# Redesigning a nanobody against tetratricopeptide repeat protein 28

The target is tetratricopeptide repeat protein 28 from Pleocyemata, or possibly one domain of it. Its binding site is mostly helical, with hydrophobic and charged side chains and a few loop residues.

Target sequence: MSSLRAISVAAVTPSRTGAADAVSYMQQDLAVAKSLGDIAGECRAHGNLGSAYFSKGNYKEALTSHRYQLVLAMKCKDTQAAASALTSLGKWTQ

Starting nanobody: QVKLEESGGGLVQAGGSLRLSCAASGRTLSDVPMGWFRQTPGKERELVAAIFVEYGNTHYADSVKGRFTISRDNAKSTVYLQMNSLKPEDTAVYYCAAFEISRRQIYWGPGTQVTVSS

Predicted starting complex, target first:
């Protein structure tokens, strides 16, 4: 179990580099963090997803991801992660 | 519904000070993160300072640390930005924002111009 999880993390680094592939990797990271109850990991995954969606021009998805990042950063009392989420959200006008 | 209104902008000489105010009216915005952004023509909005009510923390961009102070008066539903030791590079339109997570809404004020002459 732990070795399969470690292999999955390692495989994300060396074999896939495209923007479309980056979203898939980050969705997997999010799923792993959720299964572990790792709130800090969930927060990072949402931040990474938001950035990846933004780079692809998927601005609606980016906005959603960064809102989750903000919620989780505040739960973790991680002021820097929360400020990063605000910065990203501030790129959108409603 | 919710309106944010900035005030306190203007023209000031380098080394001077200004105090921006952001008053919220309409529905009460309890326990929401609020912040000040600035934007110069041709650039993205930059987060300048943020205040997070639930855990009392503040955040500042590196370019303004030690010169700017964000504060909040909950009784007046107002957020302030005290800007000291102003530099020409602080010239921008300053926007107040409130991030109401529960309603998935970002509220922006119309912006106030700050111009720092050399």
């Amino acid at each position: 179990m732990s070795s399969l999880r470690a292999i999955s993390v390692a495989a994300v680094t060396p074999s896939r580099t495209g923007a479309a592939d980056a979203v898939s990797y980050m969705q997997q990271d999010l799923a792993v963090a959720k299964s572990l109850g790792d709130i800090a990991g969930e927060c990072r995954a949402h931040g990474n997803l938001g950035s990846a969606y933004f780079s692809k021009g998927n601005y609606k998805e980016a906005l959603t991801s960064h809102r989750y990042q903000l919620v989780l950063a505040m739960k973790c009392k991680d002021t820097q992660a929360a400020a990063s989420a605000l910065t990203s959200l501030g790129k959108w006008t409603q | 519904q919710v309106k944010l209104e900035e005030s306190g902008g203007g023209l000031v000489q380098a080394g001077g000070s200004l105090r921006l105010s952001c008053a919220a009216s309409g529905r009460t915005l309890s326990d929401v993160p609020m912040g000040w952004f600035r934007q110069t023509p041709g650039k993205e909005r930059e987060l300048v300072a943020a205040i997070f009510v639930e855990y009392g923390n503040t955040h500042y961009a590196d370019s303004v640390k030690g010169r700017f102070t964000i504060s909040r008066d909950n009784a007046k539903s107002t957020v302030y930005l005290q800007m000291n030791s102003l530099k020409p590079e602080d010239t921008a339109v300053y926007y107040c924002a409130a991030f109401e997570i529960s309603r998935r809404q970002i509220y922006w004020g119309p912006g106030t111009q700050v111009t720092v002459s050399s």

All structures and binding effects here are computed predictions, not measurements. Numbering runs sequentially along each chain, without an antibody scheme. Mutations are always in the nanobody, usually in its binding loops, CDR1 to CDR3. Each mutant is compared with the parent sequence, the best design so far.

## Ala50Val, Tyr55Leu, Ile101Leu

How do aliphatic replacements in CDR2 and CDR3 fare?

Prediction: This mutant is far inferior by the score. In the parent, Ala50 grazes the target's Leu86, Tyr55 meets its Lys77, and Ile101 covers its Leu70, Val71 and Met74. The mutant cannot be placed reliably, leaving the cause unclear.

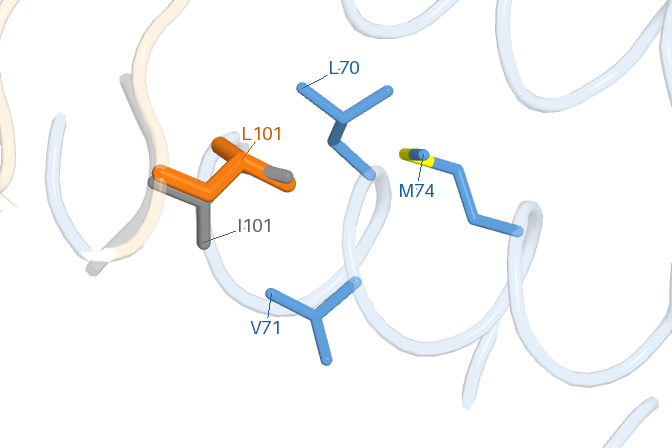
Ile101Leu near the target's Leu70, Val71 and Met74, with the old side chain gray, the new one orange and target residues blue. The close-ups each come from a single predicted structure, whose polar contacts are dashed; the text goes by what most predictions agree on, which may be fewer bonds.

## Val32Ser, Asn57Ser

What do serines in CDR1 and CDR2 do?

Prediction: They are expected to boost binding, and this becomes the parent sequence. Ser57 keeps the hydrogen bond to the target's Thr79 and adds packing, perhaps because its shorter side chain fits closer. Position 32 makes no lasting contact either way. The binder's Phe52 gains the target's Met74, while its Glu44 loses a salt bridge to Lys91.

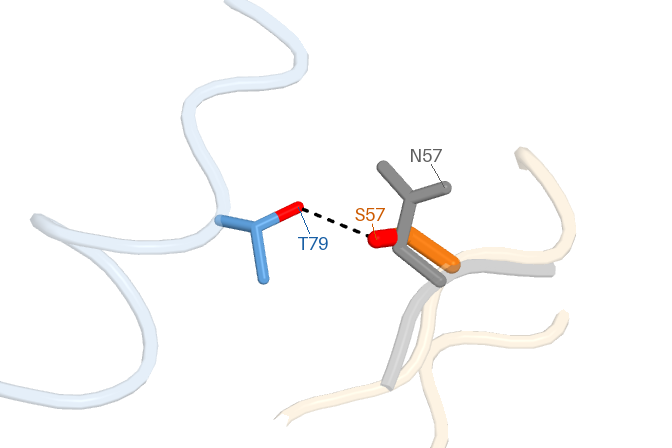
Asn57Ser beside the target's Thr79.

## Tyr55Thr, Ile101Tyr

What if CDR2 loses a ring and CDR3 gains one?

Prediction: The mutant is inferior by the score. Tyr101 adds the target's Val71, but Thr55 keeps only Lys77 and lets go of Met74. The binder's Phe52 and Phe99 also leave that methionine, so thinner hydrophobic cover may be the cost.

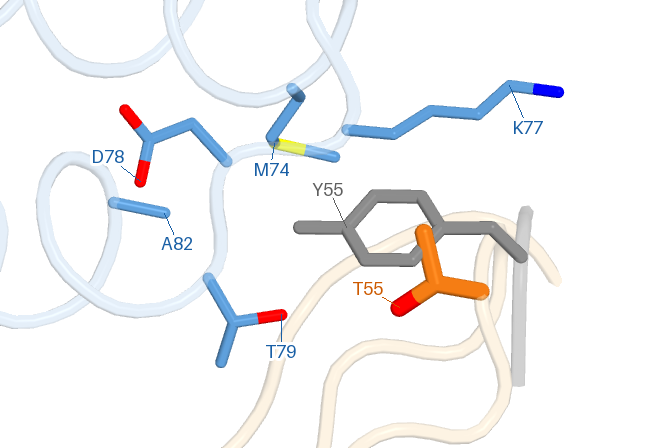
Tyr55Thr with the target's Met74, Lys77 and Thr79.

## Asp31Asn, Pro33Phe, Tyr55Thr

How does a neutral amide and a ring in CDR1 combine with threonine in CDR2?

Prediction: The combination is predicted to diminish binding greatly. Phe33 extends from the target's Met74 to Leu70 and Leu86, and position 31 stays out of contact. However, Thr55 disengages, Phe52 loses the target's Thr79 and Leu86, and Ser57 loses its hydrogen bond. CDR1's gain seems to come at CDR2's expense.

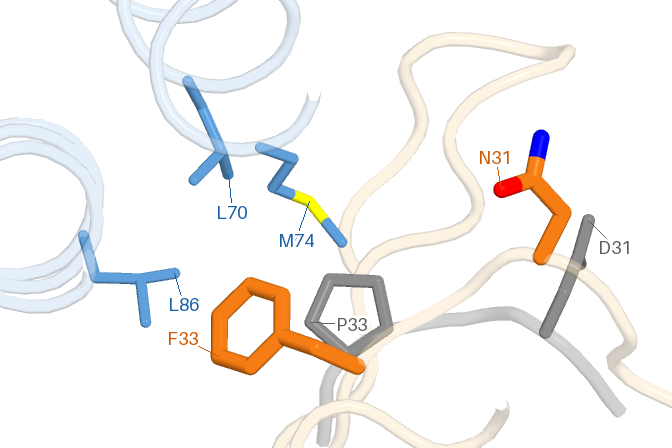
Pro33Phe and Asp31Asn with the target's Leu70, Met74 and Leu86.

## Tyr55Thr, Ile101Tyr, Ser102Glu

What happens when an acid in CDR3 joins the threonine and tyrosine pair?

Prediction: By the score, the result is inferior to the parent. Tyr101 again gains the target's Val71, while Thr55 and Phe99 lose its Met74. Glu102, like the serine, finds no steady partner and appears to change little.

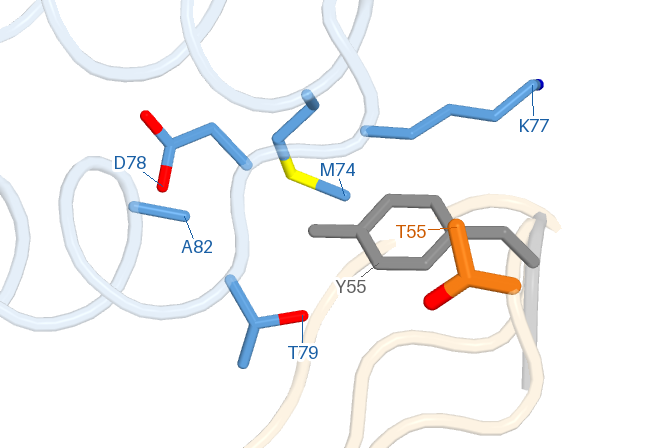
Tyr55Thr near the target's Met74, Lys77 and Ala82.

## Phe52Trp, Phe99Ser, Ile101Gly

Can a bigger CDR2 ring accompany smaller CDR3 residues?

Prediction: Modelled binding diminishes sharply, with no dependable pose. The parent's Phe52 covers the target's Met74, Thr79, Ala82 and Leu86, its Phe99 covers Arg67, Leu70, Val71 and Met74, and its Ile101 meets Met74. Serine and glycine probably leave this greasy surface exposed, and tryptophan may not fit.

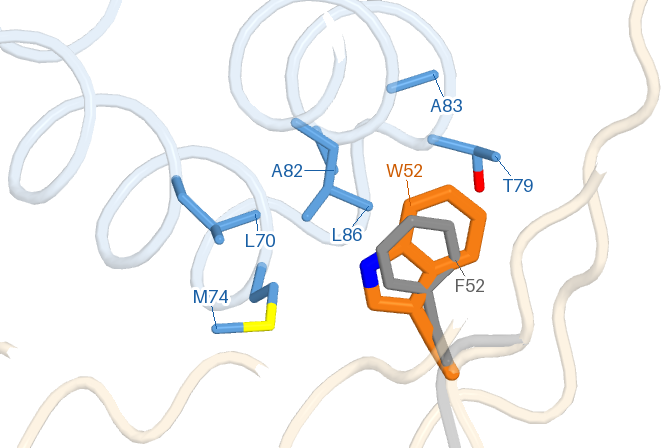
Phe52Trp laid onto the parent's pose, near the target's Met74, Thr79, Ala82 and Leu86.

## Phe52Ala, Tyr55Gln, Phe99Val

How does the binder fare with these CDR2 and CDR3 rings replaced?

Prediction: It is far inferior by the score, and its position becomes uncertain. All three rings lay against the target's Met74, and the smaller or more polar replacements likely cannot bury as much of it.

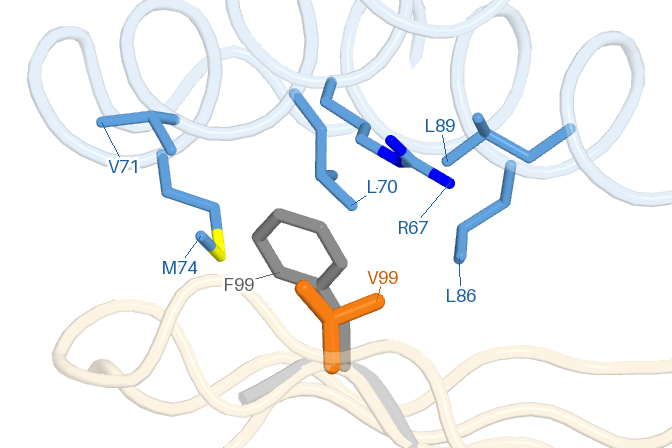
Phe99Val laid onto the parent's pose, near the target's Arg67, Leu70, Val71 and Met74.

## Phe99Lys, Ile101Val, Arg104Glu

What follows from rearranging charge in CDR3 and shortening its isoleucine?

Prediction: The mutations are predicted to diminish binding severely, and no trustworthy complex emerges. Lysine would put a charge on the hydrophobic patch beside the target's Arg67, and valine offers Met74 less surface. The parent's Arg104 packs against the target's Tyr68 and Val71, with a backbone hydrogen bond to Arg67.

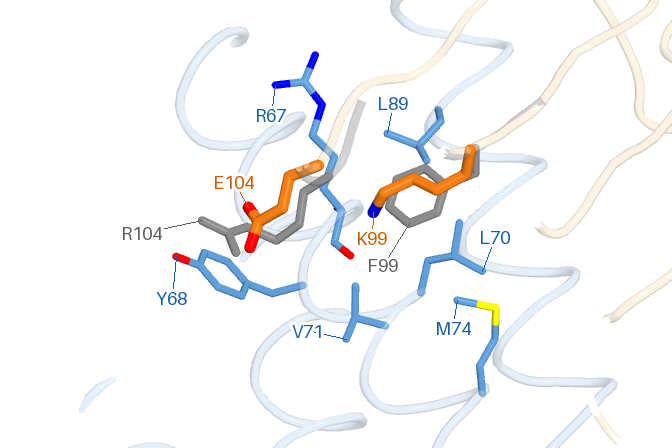
Phe99Lys and Arg104Glu laid onto the parent's pose, near the target's Arg67, Tyr68 and Val71.

## Tyr55Phe, Phe99Leu, Ile106Gln

What if CDR2 sheds a hydroxyl while CDR3 takes leucine and glutamine?

Prediction: The score marks this mutant far inferior. Phe55 adds the target's Thr79 and Gln106 still meets its Leu89, but Leu99 retains only Leu70. CDR3 also loses hydrogen bonds to the target's Arg67, suggesting that leucine cannot anchor the loop as phenylalanine does.

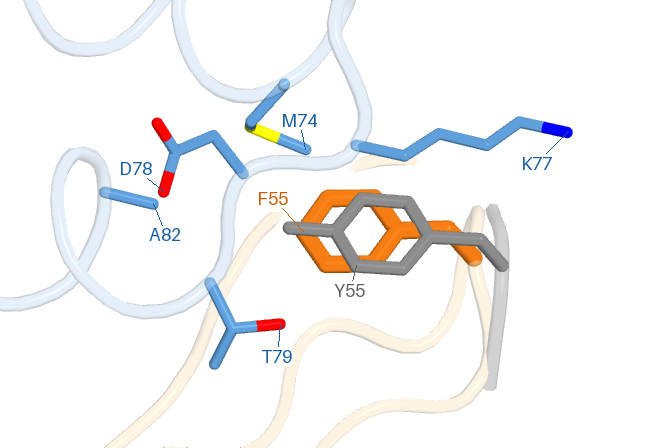
Tyr55Phe with the target's Met74, Lys77 and Thr79.

## Phe52Leu, Ser57Asn, Arg104Lys

How do similar side chains in CDR2 and CDR3 compare?

Prediction: Together they are expected to diminish binding. Lys104 preserves the arginine's contacts, but Leu52 misses the target's Leu86 and Asn57 merely brushes Thr79 and Lys77, without the hydrogen bond. The binder's Tyr55, Phe99 and Ile101 all leave Met74, which may matter too.

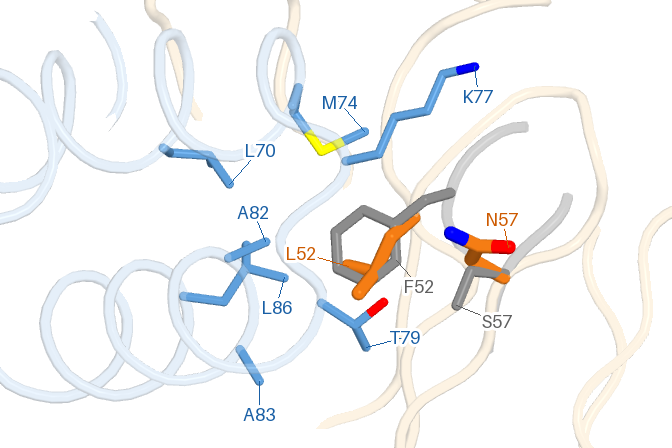
Phe52Leu and Ser57Asn with the target's Met74, Thr79 and Leu86.

## Pro33Phe, Met34Val, Ile106Leu

What does a CDR1 ring do alongside aliphatic swaps in CDR1 and CDR3?

Prediction: This mutant is superior by the score and becomes the parent sequence. Where proline touched only the target's Met74, Phe33 also spans Thr79, Ala82, Ala83 and Leu86. Position 34 stays out of contact, and Leu106 keeps the target's Leu89. Glu44 regains its salt bridge, though Ser57 loses its hydrogen bond. Broader packing plausibly helps, but Pro33Phe also appeared in a losing mutant, so its context seems important.

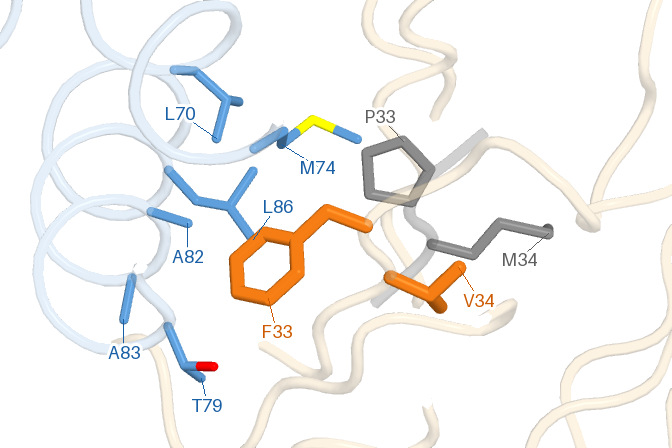
Pro33Phe and Met34Val with the target's Met74, Ala82, Ala83 and Leu86.

## Asp31Leu, Phe99Tyr

What comes of a leucine in CDR1 and an added hydroxyl in CDR3?

Prediction: Computed binding diminishes greatly. Leu31 loses the aspartate's faint touch on the target's Met74, Tyr99 keeps only Leu70, and Phe33 slips off Met74, Ala82 and Ala83. A hydroxyl is costly to bury without a partner and may displace the ring.

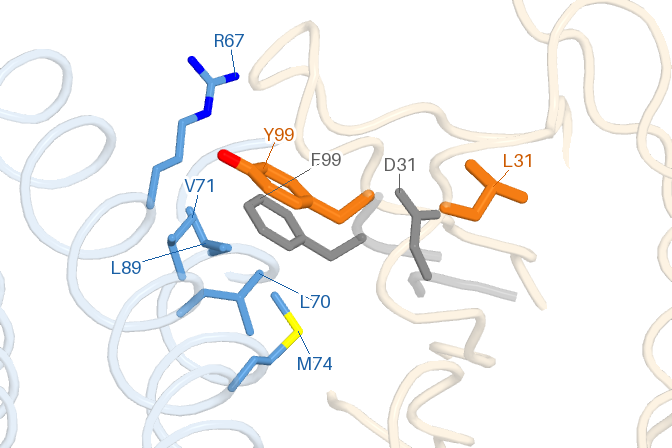
Phe99Tyr and Asp31Leu with the target's Leu70, Val71 and Met74.

## Asp31Glu, Phe99Thr, Arg104Gln

How does a longer CDR1 acid fare with neutral polar residues in CDR3?

Prediction: It proves inferior by the score. Glu31 still only skims the target's Met74. Gln104 keeps Val71 and removes a positive charge near the target's Lys75, but Thr99 holds only Leu70. Lost packing probably outweighs any relief from repulsion.

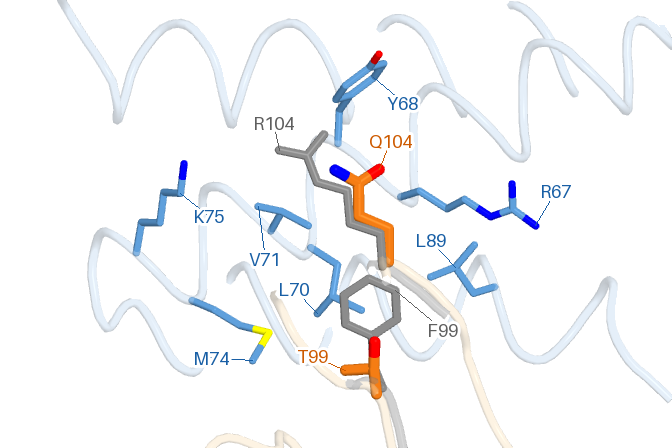
Phe99Thr and Arg104Gln with the target's Leu70, Val71 and Lys75.

## Asp31Asn, Phe33Val, Phe52Leu

What if the CDR1 and CDR2 rings turn aliphatic and the aspartate turns neutral?

Prediction: Modelled binding is about unchanged, and the parent stays. Asn31 remains peripheral. Val33 holds the target's Met74 and Leu86 and gains Leu70, but loses Thr79, Ala82 and Ala83, while Leu52 keeps just Lys77 and Thr79. Ser57's restored hydrogen bond and Arg104's move away from the target's Lys75 may compensate.

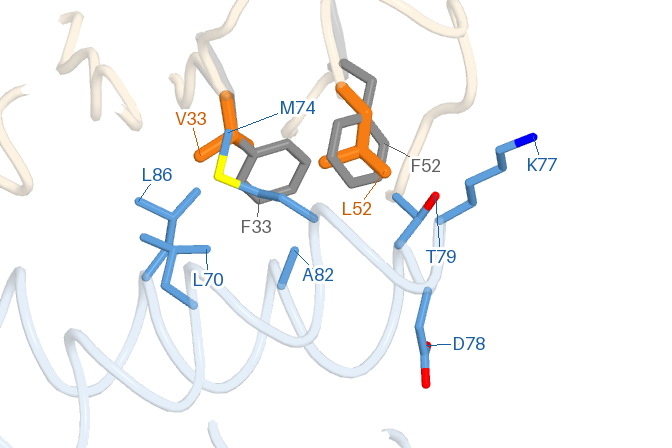
Phe33Val and Phe52Leu with the target's Leu70, Met74, Thr79 and Leu86.

## Val53Thr, Tyr55Thr, Ile101Tyr

How do two CDR2 threonines and a CDR3 tyrosine suit this parent?

Prediction: They are predicted to boost binding and are carried forward. The contacts explain little: position 53 has none, Thr55 keeps the target's Lys77, and Tyr101 keeps its Val71 and Met74. Arg104 leaves the target's Lys75, possibly easing repulsion. Tyr55Thr and Ile101Tyr lost together earlier, so Val53Thr or the changed parent may make the difference.

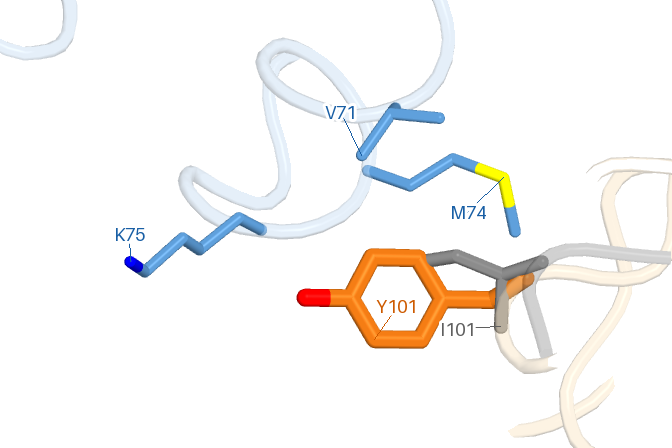
Ile101Tyr with the target's Val71, Met74 and Lys75.

## Gly35Thr, Thr58Val, Leu106Arg

What happens when lightly contacting positions in all three loops change?

Prediction: The mutant is far inferior by the score and has no reliable placement. In the parent, Gly35 grazes the target's Leu86, Thr58 its Thr79, and Leu106 its Leu86, Leu89 and Thr93. Threonine may crowd the glycine's space, and arginine may suit those leucines poorly.

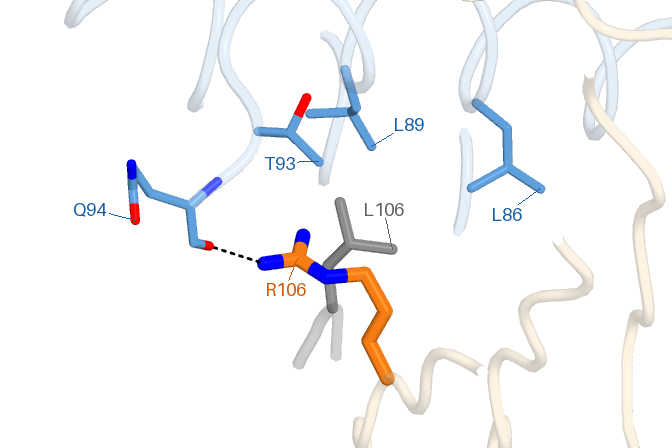
Leu106Arg laid onto the parent's pose, near the target's Leu86, Leu89 and Thr93.

## Phe33Trp, Thr55Glu, Arg104Ile

How do a larger CDR1 ring, a CDR2 acid and a CDR3 isoleucine combine?

Prediction: They are expected to diminish binding substantially. Glu55 forms a salt bridge with the target's Lys77, and Ile104 adds Arg67 and Tyr68. Yet Trp33 trades the target's Ala83 and Leu86 for Leu70, and Phe52 loses Lys77 and Asp78. Tryptophan may be too bulky here.

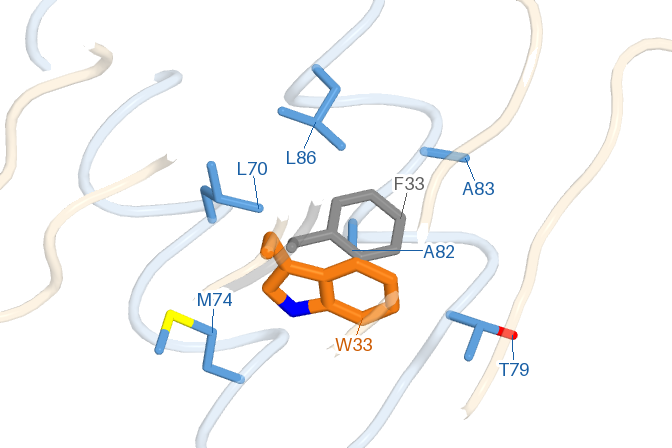
Phe33Trp with the target's Leu70, Met74, Ala82 and Leu86.

## What the predictions favor

The best design carries Val32Ser, Pro33Phe, Met34Val, Val53Thr, Tyr55Thr, Asn57Ser, Ile101Tyr and Ile106Leu. It is far superior to the start by the score, with a confidently modelled interface.

Final nanobody: QVKLEESGGGLVQAGGSLRLSCAASGRTLSDSFVGWFRQTPGKERELVAAIFTETGSTHYADSVKGRFTISRDNAKSTVYLQMNSLKPEDTAVYYCAAFEYSRRQLYWGPGTQVTVSS

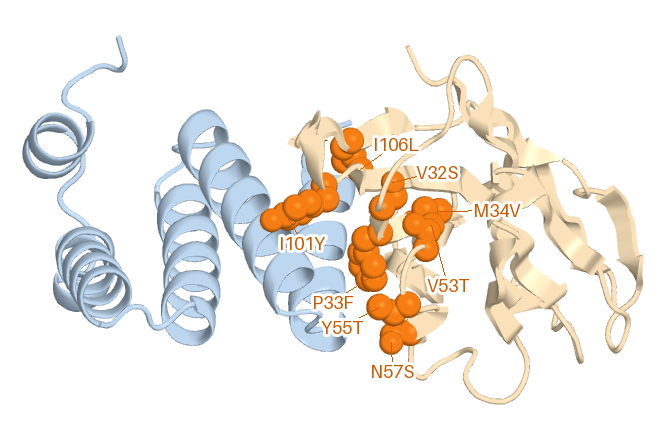
The final complex, with the target pale blue, the nanobody pale orange and side chains changed from the start as orange spheres.

The predictions favor hydrophobic cover around the target's Met74, supplied by the binder's Phe33, Phe52, Phe99 and Tyr101. Phe99 looks least negotiable: every mutant replacing it loses, although it never changes alone. Positions 33 and 52 tolerate valine and leucine in one combination, and the small polar Thr55 and Ser57 suit the edge near the target's Lys77 and Thr79.

The framework contributes too, though it goes untested. Its Phe37 and Trp108 rest on the target's Gly90, Leu47 meets Ala83, and Glu44 pairs with Lys91.

The models argue against tryptophan at 33 or 52, polar or smaller residues at 99, and arginine at 106, although each was tried only alongside other mutations. They favor preserving the central packing over adding a salt bridge at its rim.